# Fitting a nanobody to a MarR-type helical surface

An aspartate held by two arginines and a backbone hydrogen bond marks this site on the HTH marR-type domain-containing protein from Levilactobacillus. All these contacts come from the starting nanobody's CDR3 loop, while its CDR1 and CDR2 lie against nearby helices. Structures and outcomes here are computed rather than measured, so experiments might show different effects.

Target sequence: MGMEFAFKNGIRGFSQRLHEVIDQLDDTDLGLLQVLLDIAVNPDQEITFKAIGEQLAVTPKELDHILMRLEHFGLITWQADPVQVAK

Starting binder: QVQLQESGGGLVQPGGSLRLSCAASGSLGLILSMGWYRQAPGKQREQVATIELGVDTDYADSVKGRFTISRDNAKNTVYLQMNSLKPEDTAVYYCNAEILRGSGRRYNSWGQGTQVTVSS

Predicted structure:
Amino acid sequence: MGMEFAFKNGIRGFSQRLHEVIDQLDDTDLGLLQVLLDIAVNPDQEITFKAIGEQLAVTPKELDHILMRLEHFGLITWQADPVQVAK
Amino acid sequence: QVQLQESGGGLVQPGGSLRLSCAASGSLGLILSMGWYRQAPGKQREQVATIELGVDTDYADSVKGRFTISRDNAKNTVYLQMNSLKPEDTAVYYCNAEILRGSGRRYNSWGQGTQVTVSS
């Protein structure tokens, strides 16, 4: 399953929000954020749930939960890529 | 644990240039910032330049306009381009990374230091 994501209000807005919620993030949250930052510096890289899940050693359900947490905290927006799912 | 590998130090004439590199390897958590500090003999270690989350830069007043910190988009490597070097820039330059772990825990990792000497 592919996905699209963006840092809410760009990287500077993300930085400001990160400092506001920093105490509420666990190691798994931070691991995903580091992966997303690494992807952001290489925009030609294909993004799939499988690849991210393997890198973080989490299931697709766990990955979905972490993504929803990060979105709830106002750090990112994301959605599954319907074209990747249909294939 | 994050490990930092520094390179690029050396001897250079006044007015010359050097480029320092610092590559971060290892992992766990988020690299909040990377940067360069320096320590001259008999002085306290001072901040030279930092970059937060790869974008937000800060410089010591003494190096503004002469030094540039940047990040390699393909990896966790930062550079310090040092132009118009002066004898007072002579110091051991240390790379630093601030790592964020869960529940707001922060750690600093330091490189071994690289000597920069500006002398006729």

Numbering is sequential along each chain and follows no antibody scheme. Each variant is made from, and compared with, the baseline: the best design so far.

## R101E

Problem: Binder R101, in CDR3, forms a salt bridge with target D27. What does R101E do to predicted affinity?

Solution: It lowers it sharply, and no reliable binding pose emerges. Reversing the charge probably turns attraction to D27 into repulsion.

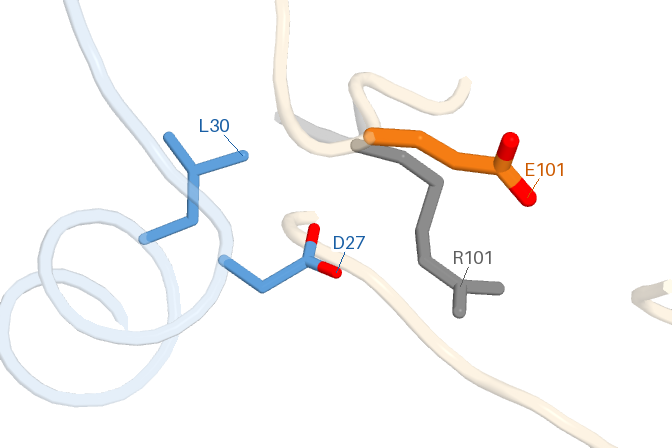
R101E beside target D27 and L30, with the old side chain gray, the new one orange and target residues blue. Here and below, any dashes link polar atoms that lie close in one sampled model; the text goes by what most predictions agree on, which may be fewer bonds.

## L30Y and L100V

Problem: Binder L30, in CDR1, rests against target L30, L33 and Q34; binder L100, in CDR3, meets target I22 and L30. Is the L30Y, L100V variant predicted to bind more or less avidly than the baseline?

Solution: Far less avidly, with no dependable pose. Tyrosine may crowd this largely hydrophobic patch and valine may fall short of it, but their effects cannot be separated.

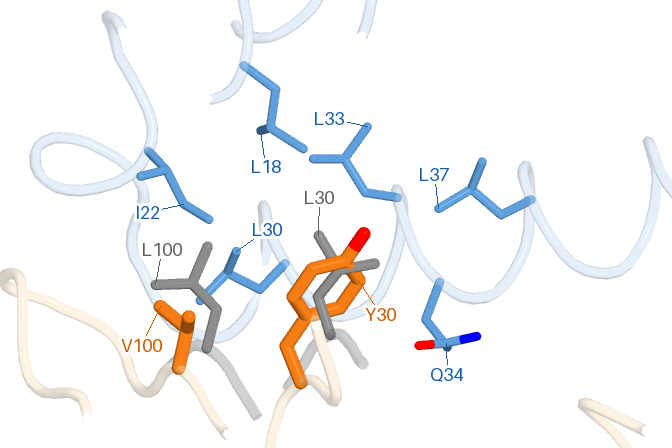
L30Y and L100V with target L18, I22, L30, L33, Q34 and L37.

## L30V and G102T

Problem: Binder L30 occupies that same patch, and the backbone of G102, in CDR3, hydrogen-bonds to target D27. Do L30V and G102T make a better or worse predicted binder?

Solution: A much worse one, whose placement is uncertain. Both new side chains branch close to the backbone, and either could spoil a snug fit.

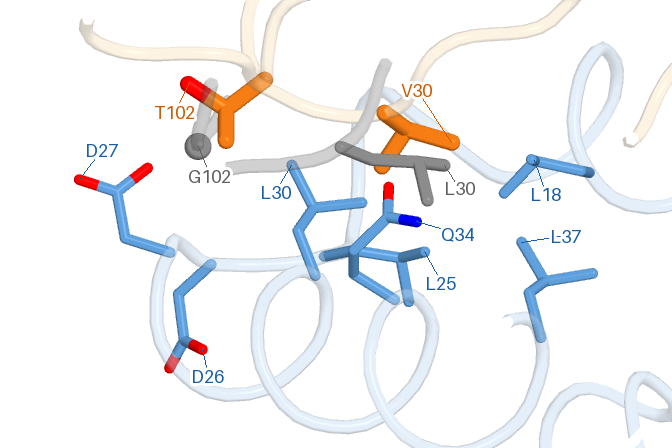
L30V and G102T near target L25, D27, L30 and Q34.

## G29K

Problem: Binder G29, in CDR1, grazes target L30 and Q34. What would you expect from G29K?

Solution: Expect roughly unchanged binding, so the starting design remains the baseline. The lysine lies against target D27 without a salt bridge, suggesting room for a side chain but little reward for this charge.

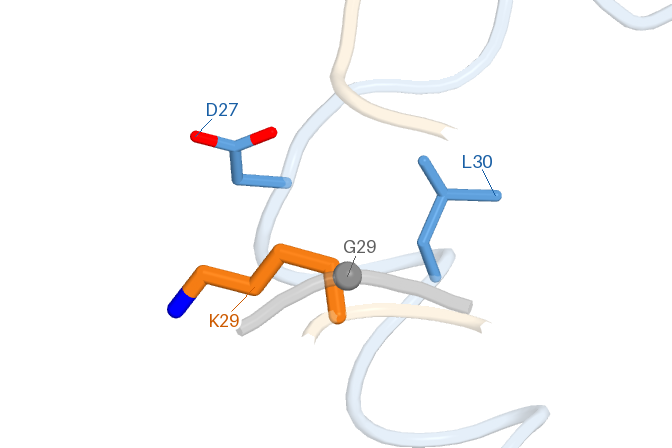
G29K beside target D27 and L30.

## L30T

Problem: Binder L30 contacts target L30, L33 and Q34. Good or bad for predicted binding: L30T?

Solution: Very bad, and no convincing pose remains. This variant isolates position 30, where the shorter, more polar threonine probably cannot reproduce leucine's hydrophobic packing.

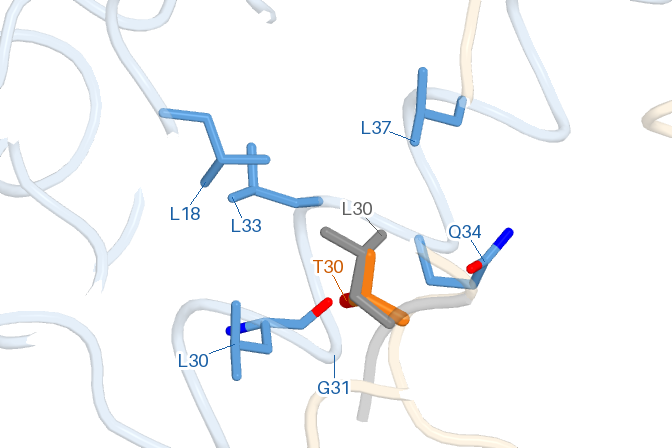
L30T, overlaid on the baseline pose, with target L18, L30, L33 and Q34.

## G102V

Problem: Binder G102 reaches target D27 through a backbone hydrogen bond. What does G102V do to modelled affinity?

Solution: It lowers it greatly, leaving the pose unresolved. Glycine fits tight spaces and allows unusual backbone angles, and the loop may need either property here.

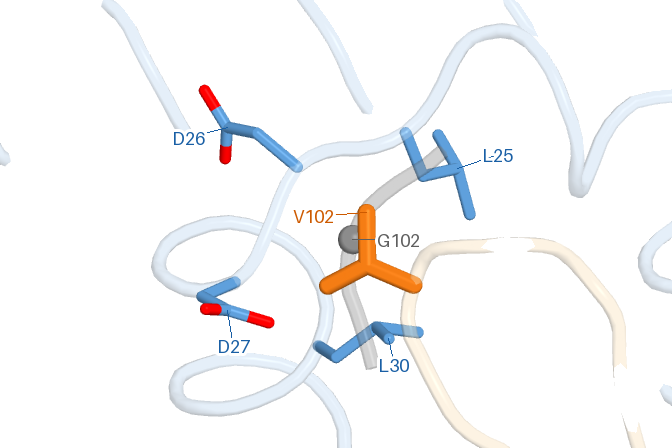
G102V with target L25, D26, D27 and L30.

## G104L

Problem: Binder G104, in CDR3, only brushes target I22 and D23. Is G104L predicted to bind more or less avidly than the baseline?

Solution: Far less avidly, with no trustworthy pose. Such light contacts do not explain the loss; leucine may disturb the loop's shape.

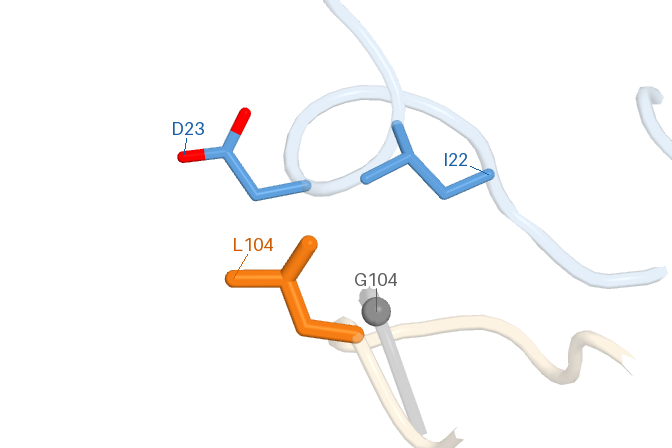
G104L beside target I22 and D23.

## V55G

Problem: Binder V55, in CDR2, sits against target I11. Does V55G make a better or worse predicted binder?

Solution: A worse one. Glycine keeps no consistent target contact. Binder L53 trades target S15 for L37, and binder N76 gains a hydrogen bond to target Q34, but these apparently fail to repay the lost hydrophobic contact.

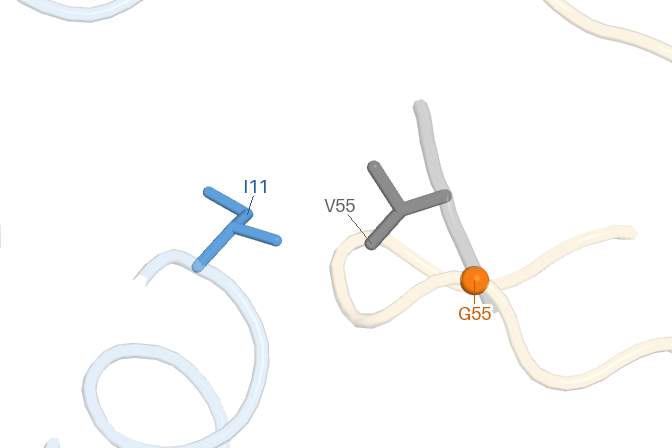
V55G beside target I11.

## L53H

Problem: Binder L53, in CDR2, nestles against target F14 and S15. What would you expect from L53H?

Solution: Expect weaker binding. Histidine touches S15 and hydrogen-bonds to it, but loses F14. The polar bond seems a poor exchange for packing against an aromatic ring.

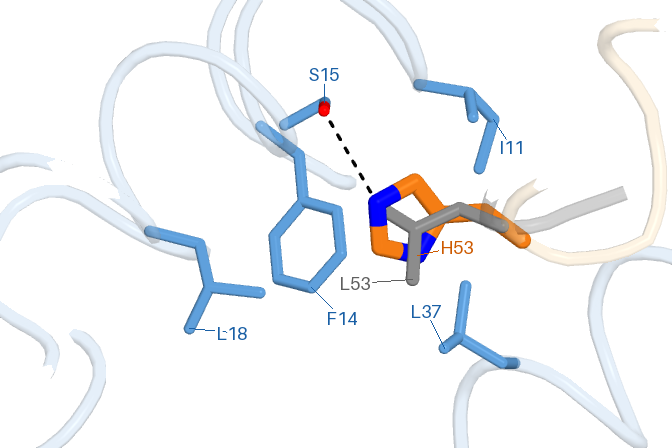
L53H with target I11, F14, S15, L18 and L37.

## L53M

Problem: The baseline still has L53 against target F14 and S15. Good or bad for predicted binding: L53M?

Solution: Very bad, and the binder cannot be placed reliably. Methionine is also hydrophobic, so this result and L53H together suggest that leucine's branched shape matters.

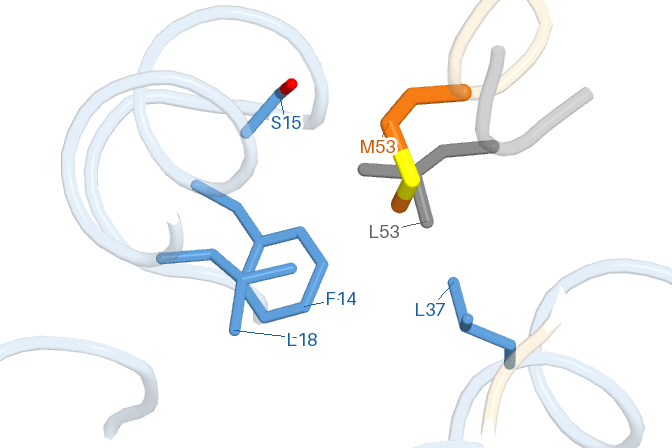
L53M with target F14, S15, L18 and L37.

## G102S

Problem: The backbone of binder G102 bonds to target D27. What does G102S do to computed affinity?

Solution: It lowers it, though less severely than G102V, and the pose is again uncertain. Even a small side chain appears to hinder this stretch of loop.

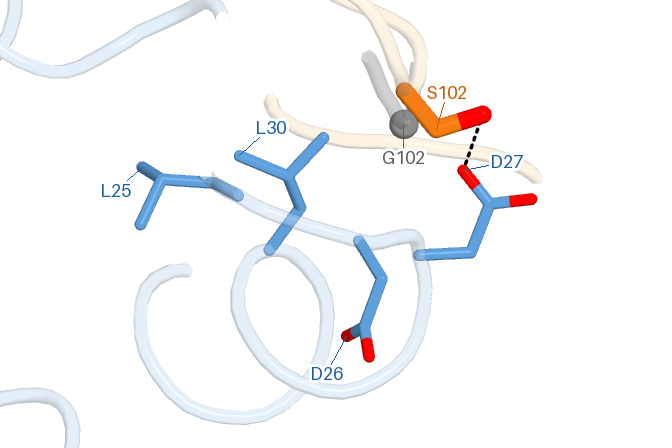
G102S with target L25, D26, D27 and L30.

## I31Y and S103G

Problem: Binder I31, in CDR1, hydrogen-bonds through its backbone to target Q34; binder S103, in CDR3, bonds backbone to backbone with target L25. Is the I31Y, S103G variant predicted to bind more or less avidly?

Solution: More avidly, and both mutations enter the baseline. Both hydrogen bonds persist, and binder framework residue N73 now meets target D38. Glycine may ease the CDR3 turn, or tyrosine may steady CDR1, but neither can be credited alone.

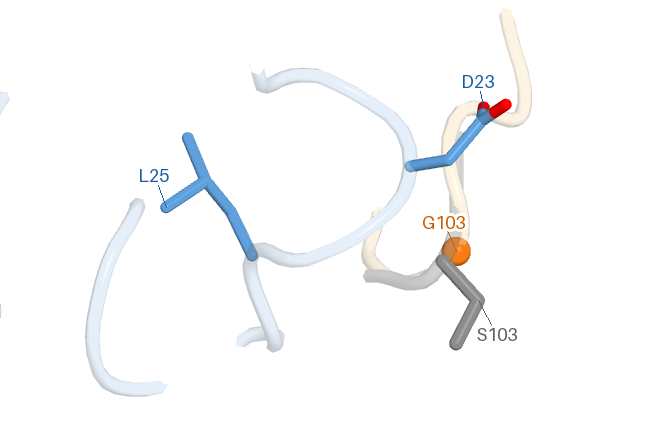
S103G beside target D23 and L25.

## L30Q and R101K

Problem: Binder L30 contacts target L30, L33 and Q34, while binder R101 pairs with target D27. Do L30Q and R101K make a better or worse predicted binder?

Solution: A much worse one, without a credible pose. Glutamine brings a polar group to a hydrophobic patch, and lysine keeps the charge but lacks arginine's forked hydrogen-bonding tip. Either or both could be responsible.

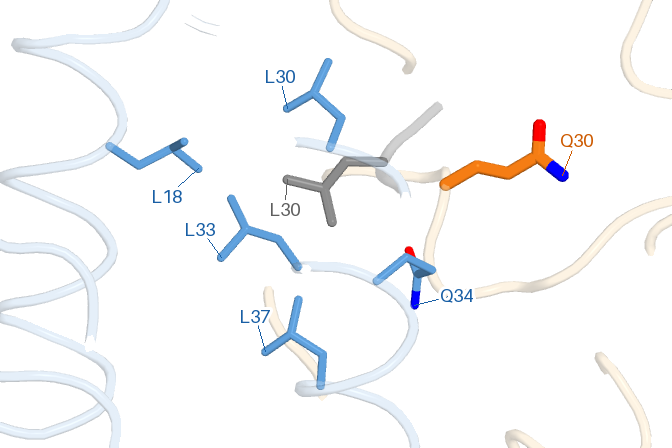
L30Q, overlaid on the baseline pose, with target L18, L30, L33, Q34 and L37.

## G29N and G102Y

Problem: Binder G29 now skims only target Q34, and binder G102 retains its bond to target D27. What would you expect from G29N with G102Y?

Solution: Expect far weaker binding; no clear pose emerges. Earlier results at position 102 make the bulky tyrosine the likelier cause, although G29N is not tested alone.

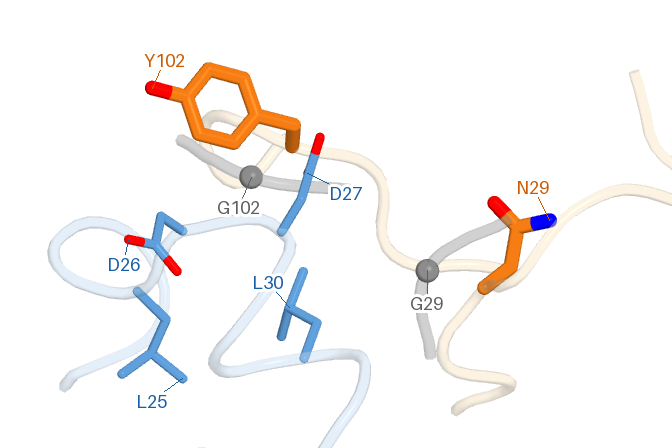
G102Y and G29N with target L25, D26, D27 and L30.

## G29V

Problem: Binder G29 makes only glancing contact with target Q34. Good or bad for predicted binding: G29V?

Solution: Good, and it joins I31Y and S103G in the baseline. Valine merely brushes target L30, G31 and Q34, but binder L28 now settles against target D27, and binder Y31 against target Q34. Branching near the backbone, which lysine lacks, may hold CDR1 in a shape that helps these neighbours.

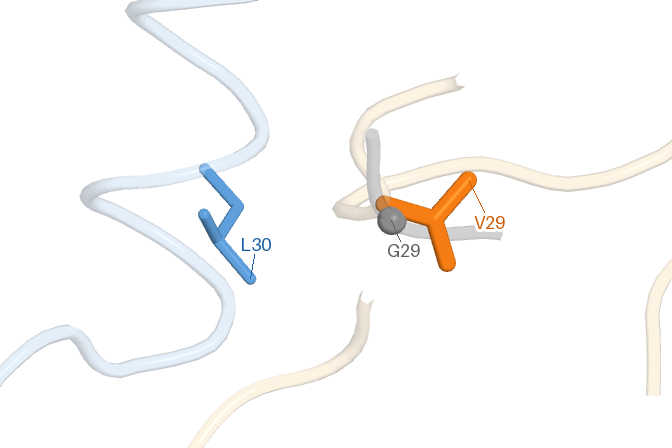
G29V beside target L30.

## G104M

Problem: In this baseline, binder G104 shares a backbone-to-backbone hydrogen bond with target I22. What does G104M do to predicted affinity?

Solution: It lowers it. Methionine lies against target I22 and D23, and binder R105 regains a salt bridge with target D27, but the backbone bond disappears. As with G104L, a side chain probably disrupts the loop's fit.

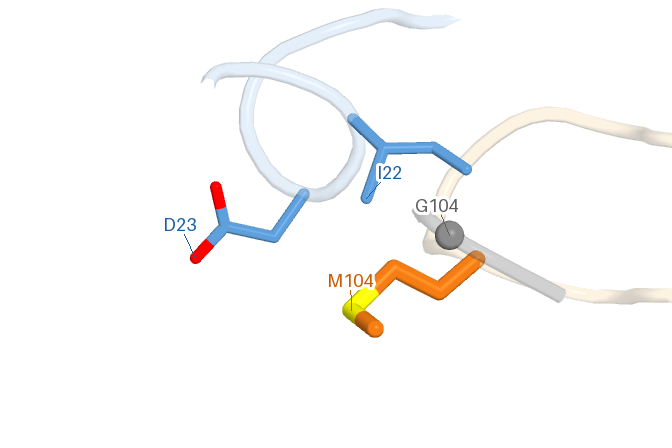
G104M beside target I22 and D23.

## L28F and G104K

Problem: Binder L28, in CDR1, leans on target D27, and binder G104 bonds to the backbone of target I22. Is the L28F, G104K variant predicted to bind more or less avidly?

Solution: Far less avidly. Phenylalanine contacts target D27 and L56, while lysine touches target I22 and D23 and forms a salt bridge with the latter. However, the backbone bond to I22 is lost, as is that between binder G103 and target L25. A displaced CDR3 would fit the other results at position 104, though L28F may contribute.

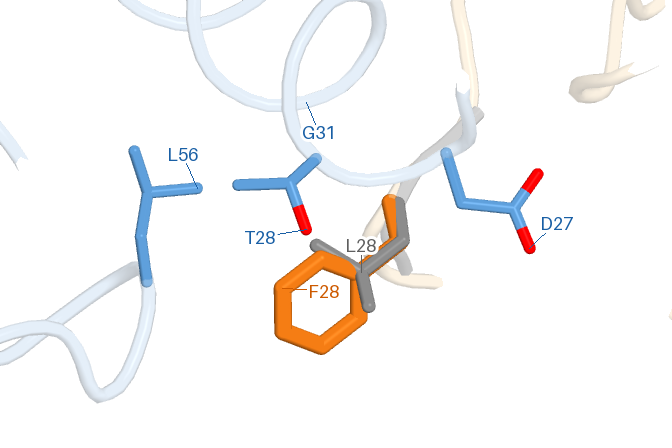
L28F with target D27, T28, G31 and L56.

## The resulting design

The best design carries G29V, I31Y and S103G. It is predicted to bind far better than the start, with moderate confidence in the modelled interface.

Final binder: QVQLQESGGGLVQPGGSLRLSCAASGSLVLYLSMGWYRQAPGKQREQVATIELGVDTDYADSVKGRFTISRDNAKNTVYLQMNSLKPEDTAVYYCNAEILRGGGRRYNSWGQGTQVTVSS

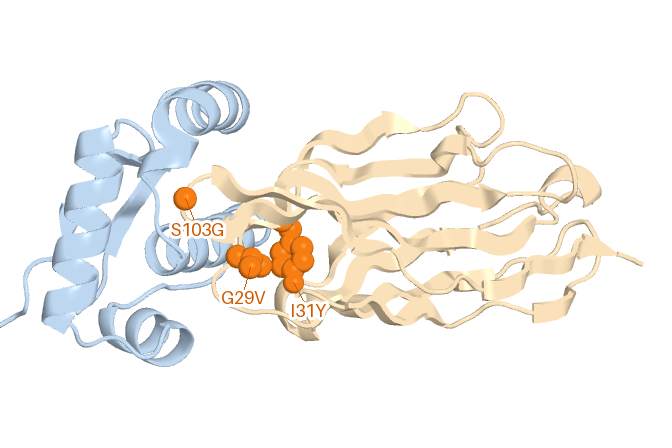
The final complex, with the target pale blue, the binder pale orange and the side chains that differ from the start as orange spheres.

## What this target wants

The predictions favor leucines on the target's hydrophobic face: binder L30 against target L18, L30, L33 and Q34, and binder L53 against target I11, F14, S15 and L37. Binder V55 covers target I11. Binder L100 meets target L18, I22 and L30, though it is never varied alone.

Around target D27, they favor arginine at binder position 101, followed by glycines whose backbones bond to target D27, L25 and I22. The evidence is firmest for G102 and G104, since G103 arrives together with Y31. In CDR1, they favor V29 beside that tyrosine. Salt bridges from binder D56 to target R12 and binder R71 to target D38 persist but go untested.

The predictions argue against a negative charge at binder position 101, polar replacements for L30, histidine or methionine at 53, removing the side chain at 55, and adding one at 102 or 104, even when it brings new contacts.